# Editing a minibinder against a Vibrio HPt domain-containing protein

The target is an HPt domain-containing protein from Vibrio.

Target sequence: MQEDLEQLRDTKPERATTLQVLHRIKGGLSSIGHFPLEQLIKVEEKELKARNNTVEETNLNTIKLISHSVQSVKDWLDMNNVGN

Starting binder: PTEAERRKARVEGMIEALASAERELESLLSQAERMIKRAGGEHRRQLEEVHSAAFALYKAVRAFRESLEREKREIEASM

Folding the sequences together gives this model.
Amino acid sequence: MQEDLEQLRDTKPERATTLQVLHRIKGGLSSIGHFPLEQLIKVEEKELKARNNTVEETNLNTIKLISHSVQSVKDWLDMNNVGN
Amino acid sequence: PTEAERRKARVEGMIEALASAERELESLLSQAERMIKRAGGEHRRQLEEVHSAAFALYKAVRAFRESLEREKREIEASM
Repeated sequence: MQEDLEQLRDTKPERATTLQVLHRIKGGLSSIGHFPLEQLIKVEEKELKARNNTVEETNLNTIKLISHSVQSVKDWLDMNNVGN
Repeated sequence: PTEAERRKARVEGMIEALASAERELESLLSQAERMIKRAGGEHRRQLEEVHSAAFALYKAVRAFRESLEREKREIEASM
């Protein structure tokens, strides 16, 4: 517990910032109810914390997931725009 | 090109993609608001939930782009 907090503090600012962004995006996806994309964000968090992915790789993957999330919102609104 | 120049170019590409996503989310939020005005009952409640979620996503995307803008400036300062 204490060791985890100290490791987060010792993380380069880039990693800490990216983890905060991933957390926010995960919250937005959870609110939409898009479970598959939310799970993919959780994987990105895990891989970054484990240092299996670099911050840059994580950022690129996250942008792709954001694009899919935006499309999901668009598809939902188009599908639910009764009265077209 | 140097490693710093390549990293800067990649960050600029990401900033551009996020700015595009922000503009699209702004358009979708406006669309949802118009639909909410016409809706009632359970349909309106569902739309309000989607609007709230899209707004949360919009704020997250904006924060992400802003963090990358800061990273870009740090790269520039190191060059």

All structures and binding effects described here were computed rather than measured.

## 1. R38N/H43K

Binder Arg38 grazed target Asn81, while His43, on the binder's second helix, hydrogen-bonded to the backbone of target Asn80. The variant scored level with the parent, here the starting design, and was set aside. Lys43 also bonded to Asn80, so one donor probably substituted for another.

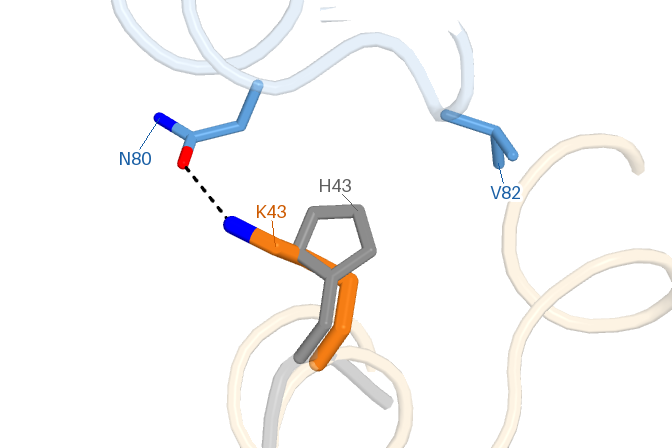
H43K near target Asn80 and Val82, with the old side chain gray, the new one orange and target residues blue. Only one of the repeated predictions is pictured each time, with dashes for its possible hydrogen bonds; the text counts only contacts that most of the models share.

## 2. E24Y/A60E

Binder Glu24 lay against target Val70, and Ala60 against target Arg24 and Ile25. This pair scored far below the parent. Tyr24 added target Lys74, while Glu60 formed a salt bridge with Arg24 but left Ile25. Burying a charge where a methyl group had fitted may have cost more than the bridge repaid.

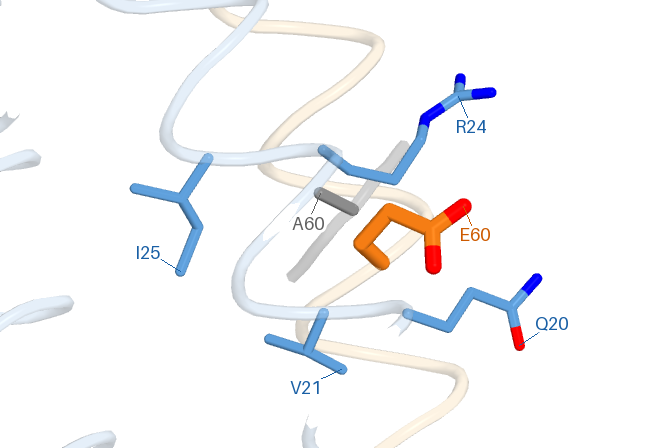
A60E beside target Val21, Arg24 and Ile25.

## 3. Q31R/E71R

On the binder's first helix, Gln31 touched target Leu77; on the second, Glu71 skimmed target Glu14. Scoring above the parent, this variant replaced it. Arg31 hydrogen-bonded to the Leu77 backbone and paired with target Asp78, while Arg71 paired with Glu14. Positive charges plausibly suited these acidic spots, though either edit could have supplied the gain.

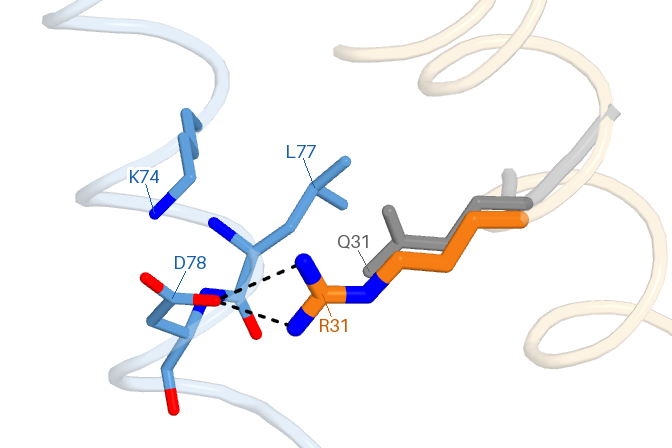
Q31R with target Lys74, Leu77 and Asp78.

## 4. L18F/A60W

Binder Leu18 rested on target Ile63, and Ala60 on target Arg24 and Ile25. The variant fell far below the parent. Phe18 reached target Ile66 and Trp60 met target Ile25 and Gly28, but binder Met14 lost Ile63, and binder Phe64 lost both Ile63 and Ile66. The added bulk apparently disrupted the existing hydrophobic core.

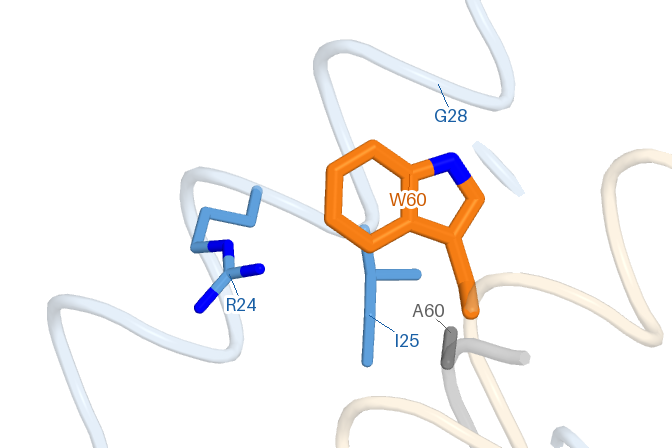
A60W against target Arg24, Ile25 and Gly28.

## 5. R38E/A53R

Binder Arg38 brushed target Asn81 and Val82, and Ala53 sat against target Ser31 and Ile32. The result matched the parent, which stayed. Glu38 made no lasting contact, while Arg53 kept Ile32 and hydrogen-bonded to target Ser30. Position 53 seemed able to accommodate a long, flexible side chain.

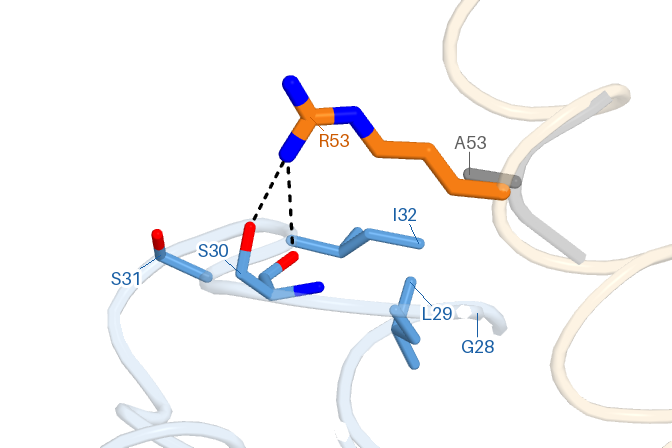
A53R alongside target Ser30, Ser31 and Ile32.

## 6. A17F/A21V

Both first-helix alanines made only glancing contact, Ala17 with target Ile63 and Ala21 with target Ile66 and Val70. The edited binder scored below the parent. Phe17 settled against Ile63, and Val21 remained marginal. These contacts do not explain the decline.

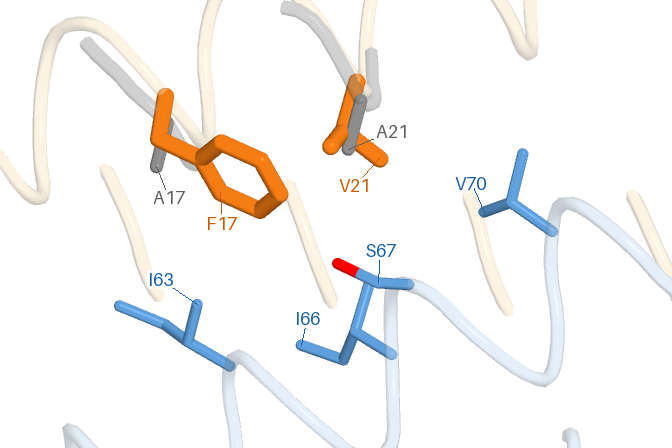
A17F and A21V facing target Ile63, Ile66 and Val70.

## 7. R10K/L68N

Binder Arg10 formed a salt bridge with target Glu56, and Leu68 grazed target Asn59. Together the edits scored below the parent. Lys10 preserved the bridge, but Asn68 had no stable contact and binder Met14 lost target Leu60. That lost packing, or asparagine's poor helix propensity, may have been responsible.

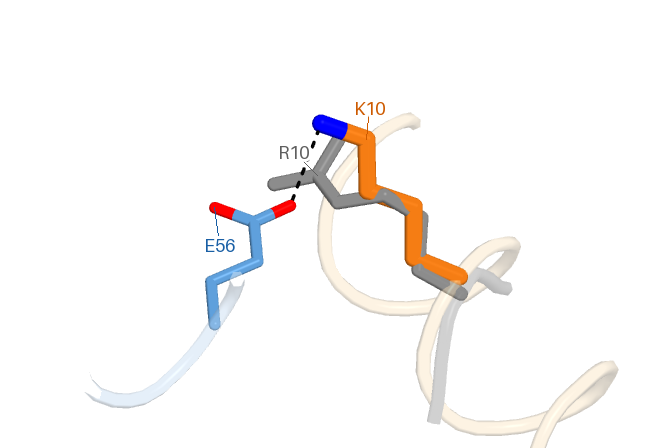
R10K opposite target Glu56.

## 8. R45E/A53G

Binder Arg45 had no persistent target contact, whereas Ala53 touched target Ser31 and Ile32. The variant scored above the parent and was carried forward. Glu45 also stayed clear of the target, and Gly53 only skimmed target Gly28, Ser31 and Ile32. No new interaction accounts for the gain, and neither edit was tested alone.

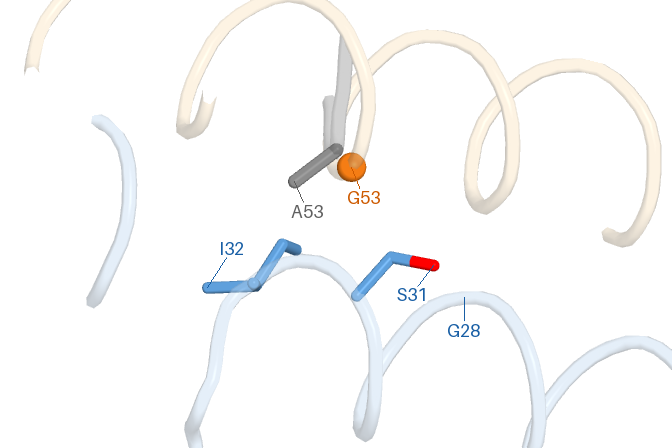
A53G near target Gly28, Ser31 and Ile32.

## 9. E49D/A60K

Binder Glu49 lightly touched target Ser31, and Ala60 lay on target Arg24 and Ile25. This combination came in below the parent. Asp49 lost its contact, and Lys60 retained only Arg24. Like glutamate and tryptophan, lysine kept just one of alanine's two partners, suggesting a site poorly shaped for longer side chains.

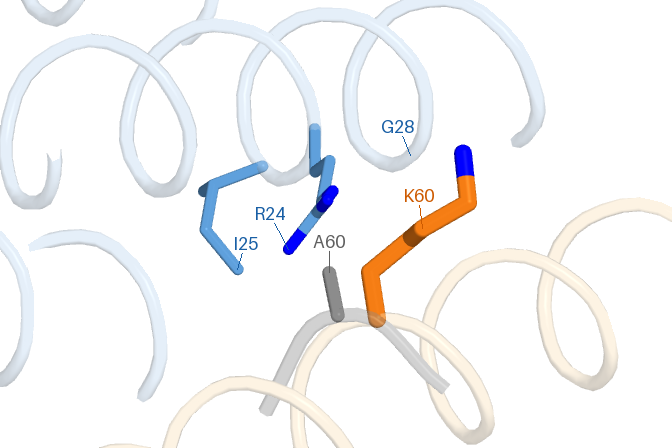
A60K beside target Arg24, Ile25 and Gly28.

## 10. E24Y/V50F

Binder Glu24 contacted target Val70, and Val50, on the second helix, contacted target Trp76. The pair scored above the parent and took its place. Tyr24 stayed on Val70, while Phe50 spanned target Ile32, Val73, Trp76 and Leu77. Binder Leu57 shifted from target Ser69 to Gly28 and Leu29.

The phenyl ring probably filled a hydrophobic hollow that valine had left partly empty, although the edits were not separated. Tyr24's presence here also cast more suspicion on A60E in variant 2.

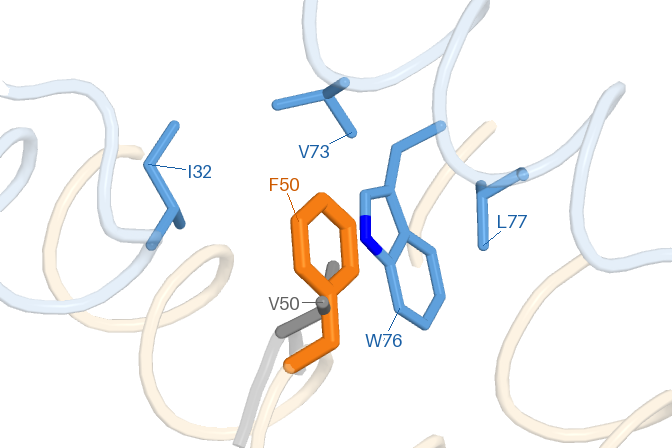
V50F among target Ile32, Val73, Trp76 and Leu77.

## 11. R31P/A63M

Binder Arg31 engaged target Leu77 and Asp78, while Ala63 just reached target Arg24. The variant landed far below the parent. Met63 gained packing on target Gln20, Val21 and Arg24, but Pro31 made no steady contact, and binder Ala32 and Met35 both lost Leu77. Proline lacks the backbone hydrogen a helix needs, so it may have distorted this stretch besides removing the salt bridge.

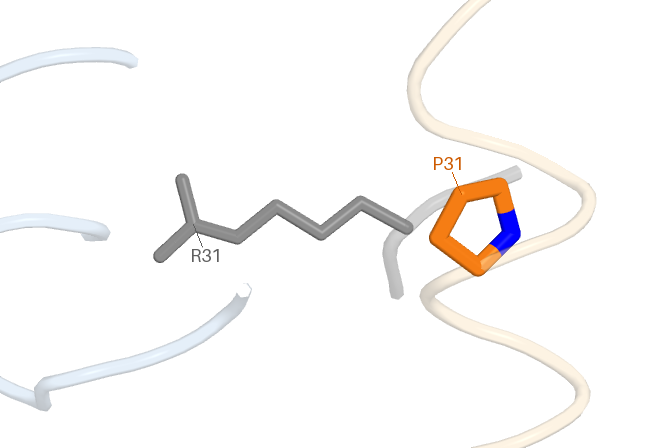
R31P, with the old binder overlaid on the new pose and no target residue near enough to draw.

## 12. A54E/A60D

Binder Ala54 brushed target Ile32 and Val73, and Ala60 rested on target Arg24 and Ile25. With both acids installed, the binder scored below the parent. Glu54 pressed against Val73, while Asp60 kept alanine's partners and hydrogen-bonded to the backbone of target Gly28. The likely cost was stripping water from charges beside nonpolar residues.

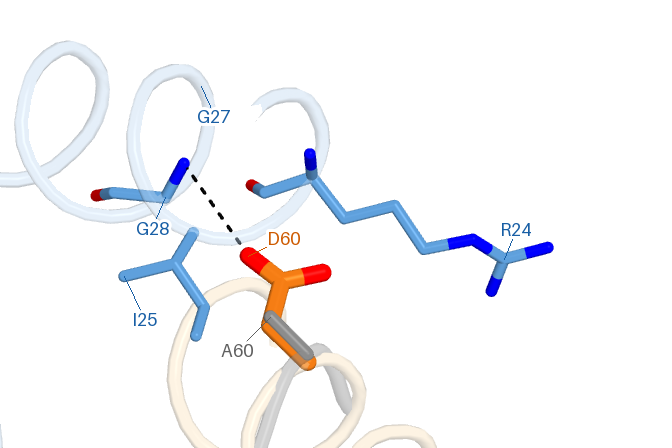
A60D with target Arg24, Ile25 and Gly28.

## 13. L28Y/S67Q

Binder Leu28 covered target Val73, Lys74 and Leu77, and Ser67 grazed target Thr17 and Val21. The variant scored about even with the parent and was not kept. Tyr28 added target Val70 and Gln67 leaned on Thr17, but binder Arg31 lost its hydrogen bond to Leu77. Gains and losses may have cancelled.

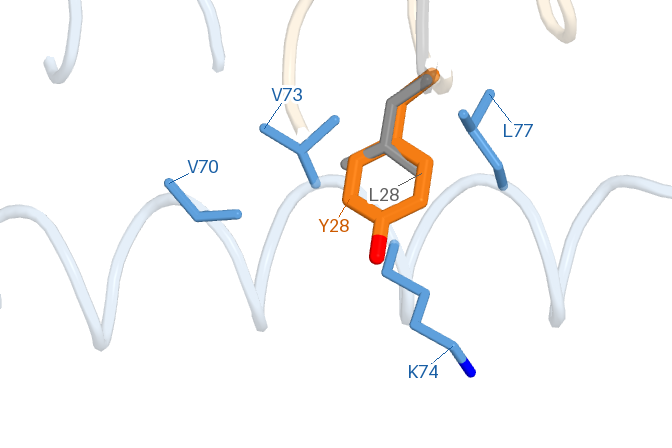
L28Y over target Val70, Val73, Lys74 and Leu77.

## 14. L47I/S67T

Binder Leu47 lay against target Trp76, with Ser67 again at the edge of target Thr17 and Val21. Neither above nor below the parent to any clear degree, this variant was dropped. Ile47 kept Trp76 and Thr67 met Thr17. Both edits largely preserved the original chemistry, which probably explains the tie.

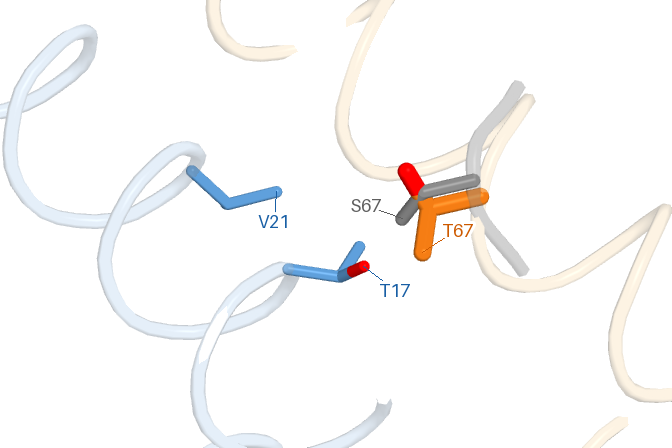
S67T next to target Thr17 and Val21.

## 15. Y24H/A32G

Binder Tyr24 touched target Val70, and Ala32 touched target Leu77. The outcome was on a par with the parent, which remained. His24 held Val70, whereas Gly32 scarcely reached Leu77. Tyrosine thus appeared dispensable, pointing indirectly to Phe50 as the source of the gain in variant 10.

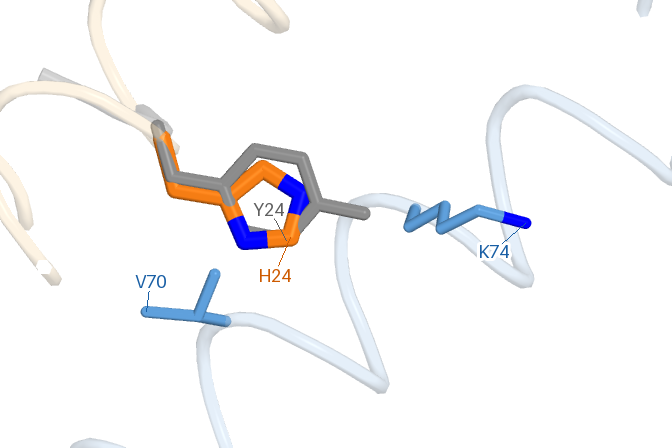
Y24H near target Val70 and Lys74.

## 16. H43A/R71Y

Binder His43 hydrogen-bonded to the backbone of target Asn80, and Arg71 formed a salt bridge with target Glu14. The variant scored much the same as the parent and was not adopted. Both interactions disappeared, with Tyr71 only brushing Glu14. These polar contacts probably contributed little, hinting that Arg31 mattered more in variant 3.

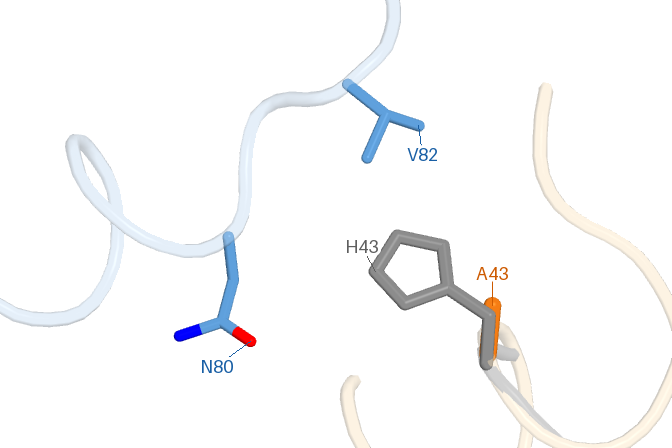
H43A beside target Asn80 and Val82.

## 17. L47M/A54K

Binder Leu47 rested on target Trp76, while Ala54 skimmed target Ile32 and Val73. The variant scored far below the parent. No reliable binding pose emerged, so its contacts could not be interpreted. One possibility is that lysine, like glutamate before it, brought unwelcome bulk and charge to position 54, though Met47 may have contributed.

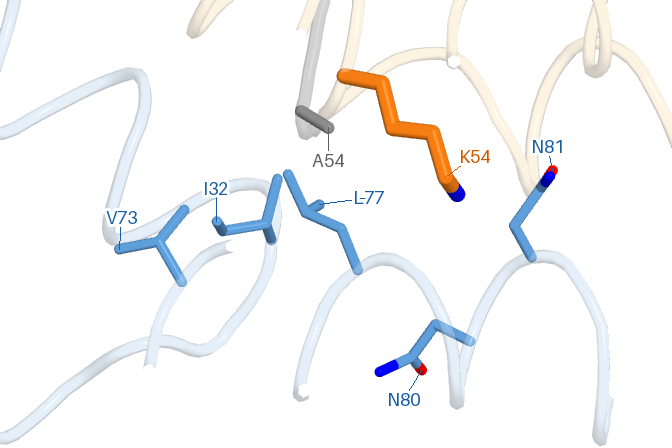
A54K with target Ile32, Val73 and Leu77.

## The final design

Variant 10 was the best overall, carrying E24Y/Q31R/R45E/V50F/A53G/E71R. It scored far above the starting design, and its interface was predicted with confidence.

Final binder: PTEAERRKARVEGMIEALASAERYLESLLSRAERMIKRAGGEHREQLEEFHSGAFALYKAVRAFRESLERRKREIEASM

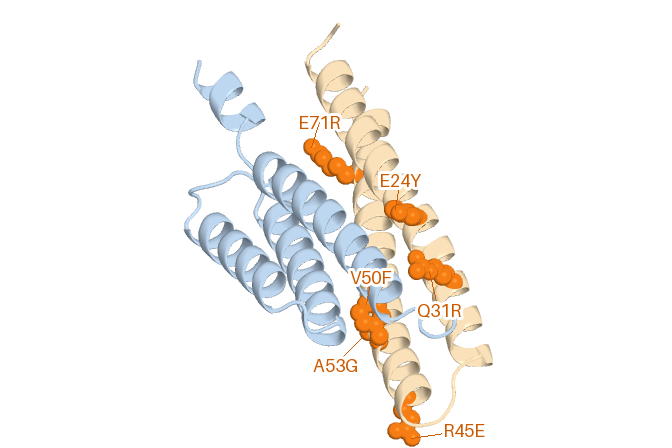
The final complex, with the target pale blue, the binder pale orange and side chains that differ from the start as orange spheres.

## What the target wants from a binder

The predictions favor hydrophobic side chains on both binder helices. On the first, Met14 and Leu18 cover target Ile63, Leu25 meets target Val70, and Leu28, Ala32 and Met35 surround target Leu77. On the second, leucine or isoleucine at 47 meets target Trp76, Leu57 meets target Leu29, and Val61 and Phe64 cover target Ile66. A large aromatic residue at 50 appears to suit the hollow lined by target Ile32, Val73, Trp76 and Leu77.

Among polar contacts, the modelled designs favor arginine at 31 opposite target Asp78 and retain Arg10 opposite target Glu56. Binder positions 38, 43, 67 and 71 appear tolerant, and the best design had glycine at 53 for reasons that remain unclear.

The predictions favor keeping alanine at binder positions 54 and 60, since every variant replacing either scored below its parent, although always alongside a second edit. They also argue against proline at 31 and against extra bulk around target Ile63 and Ile66.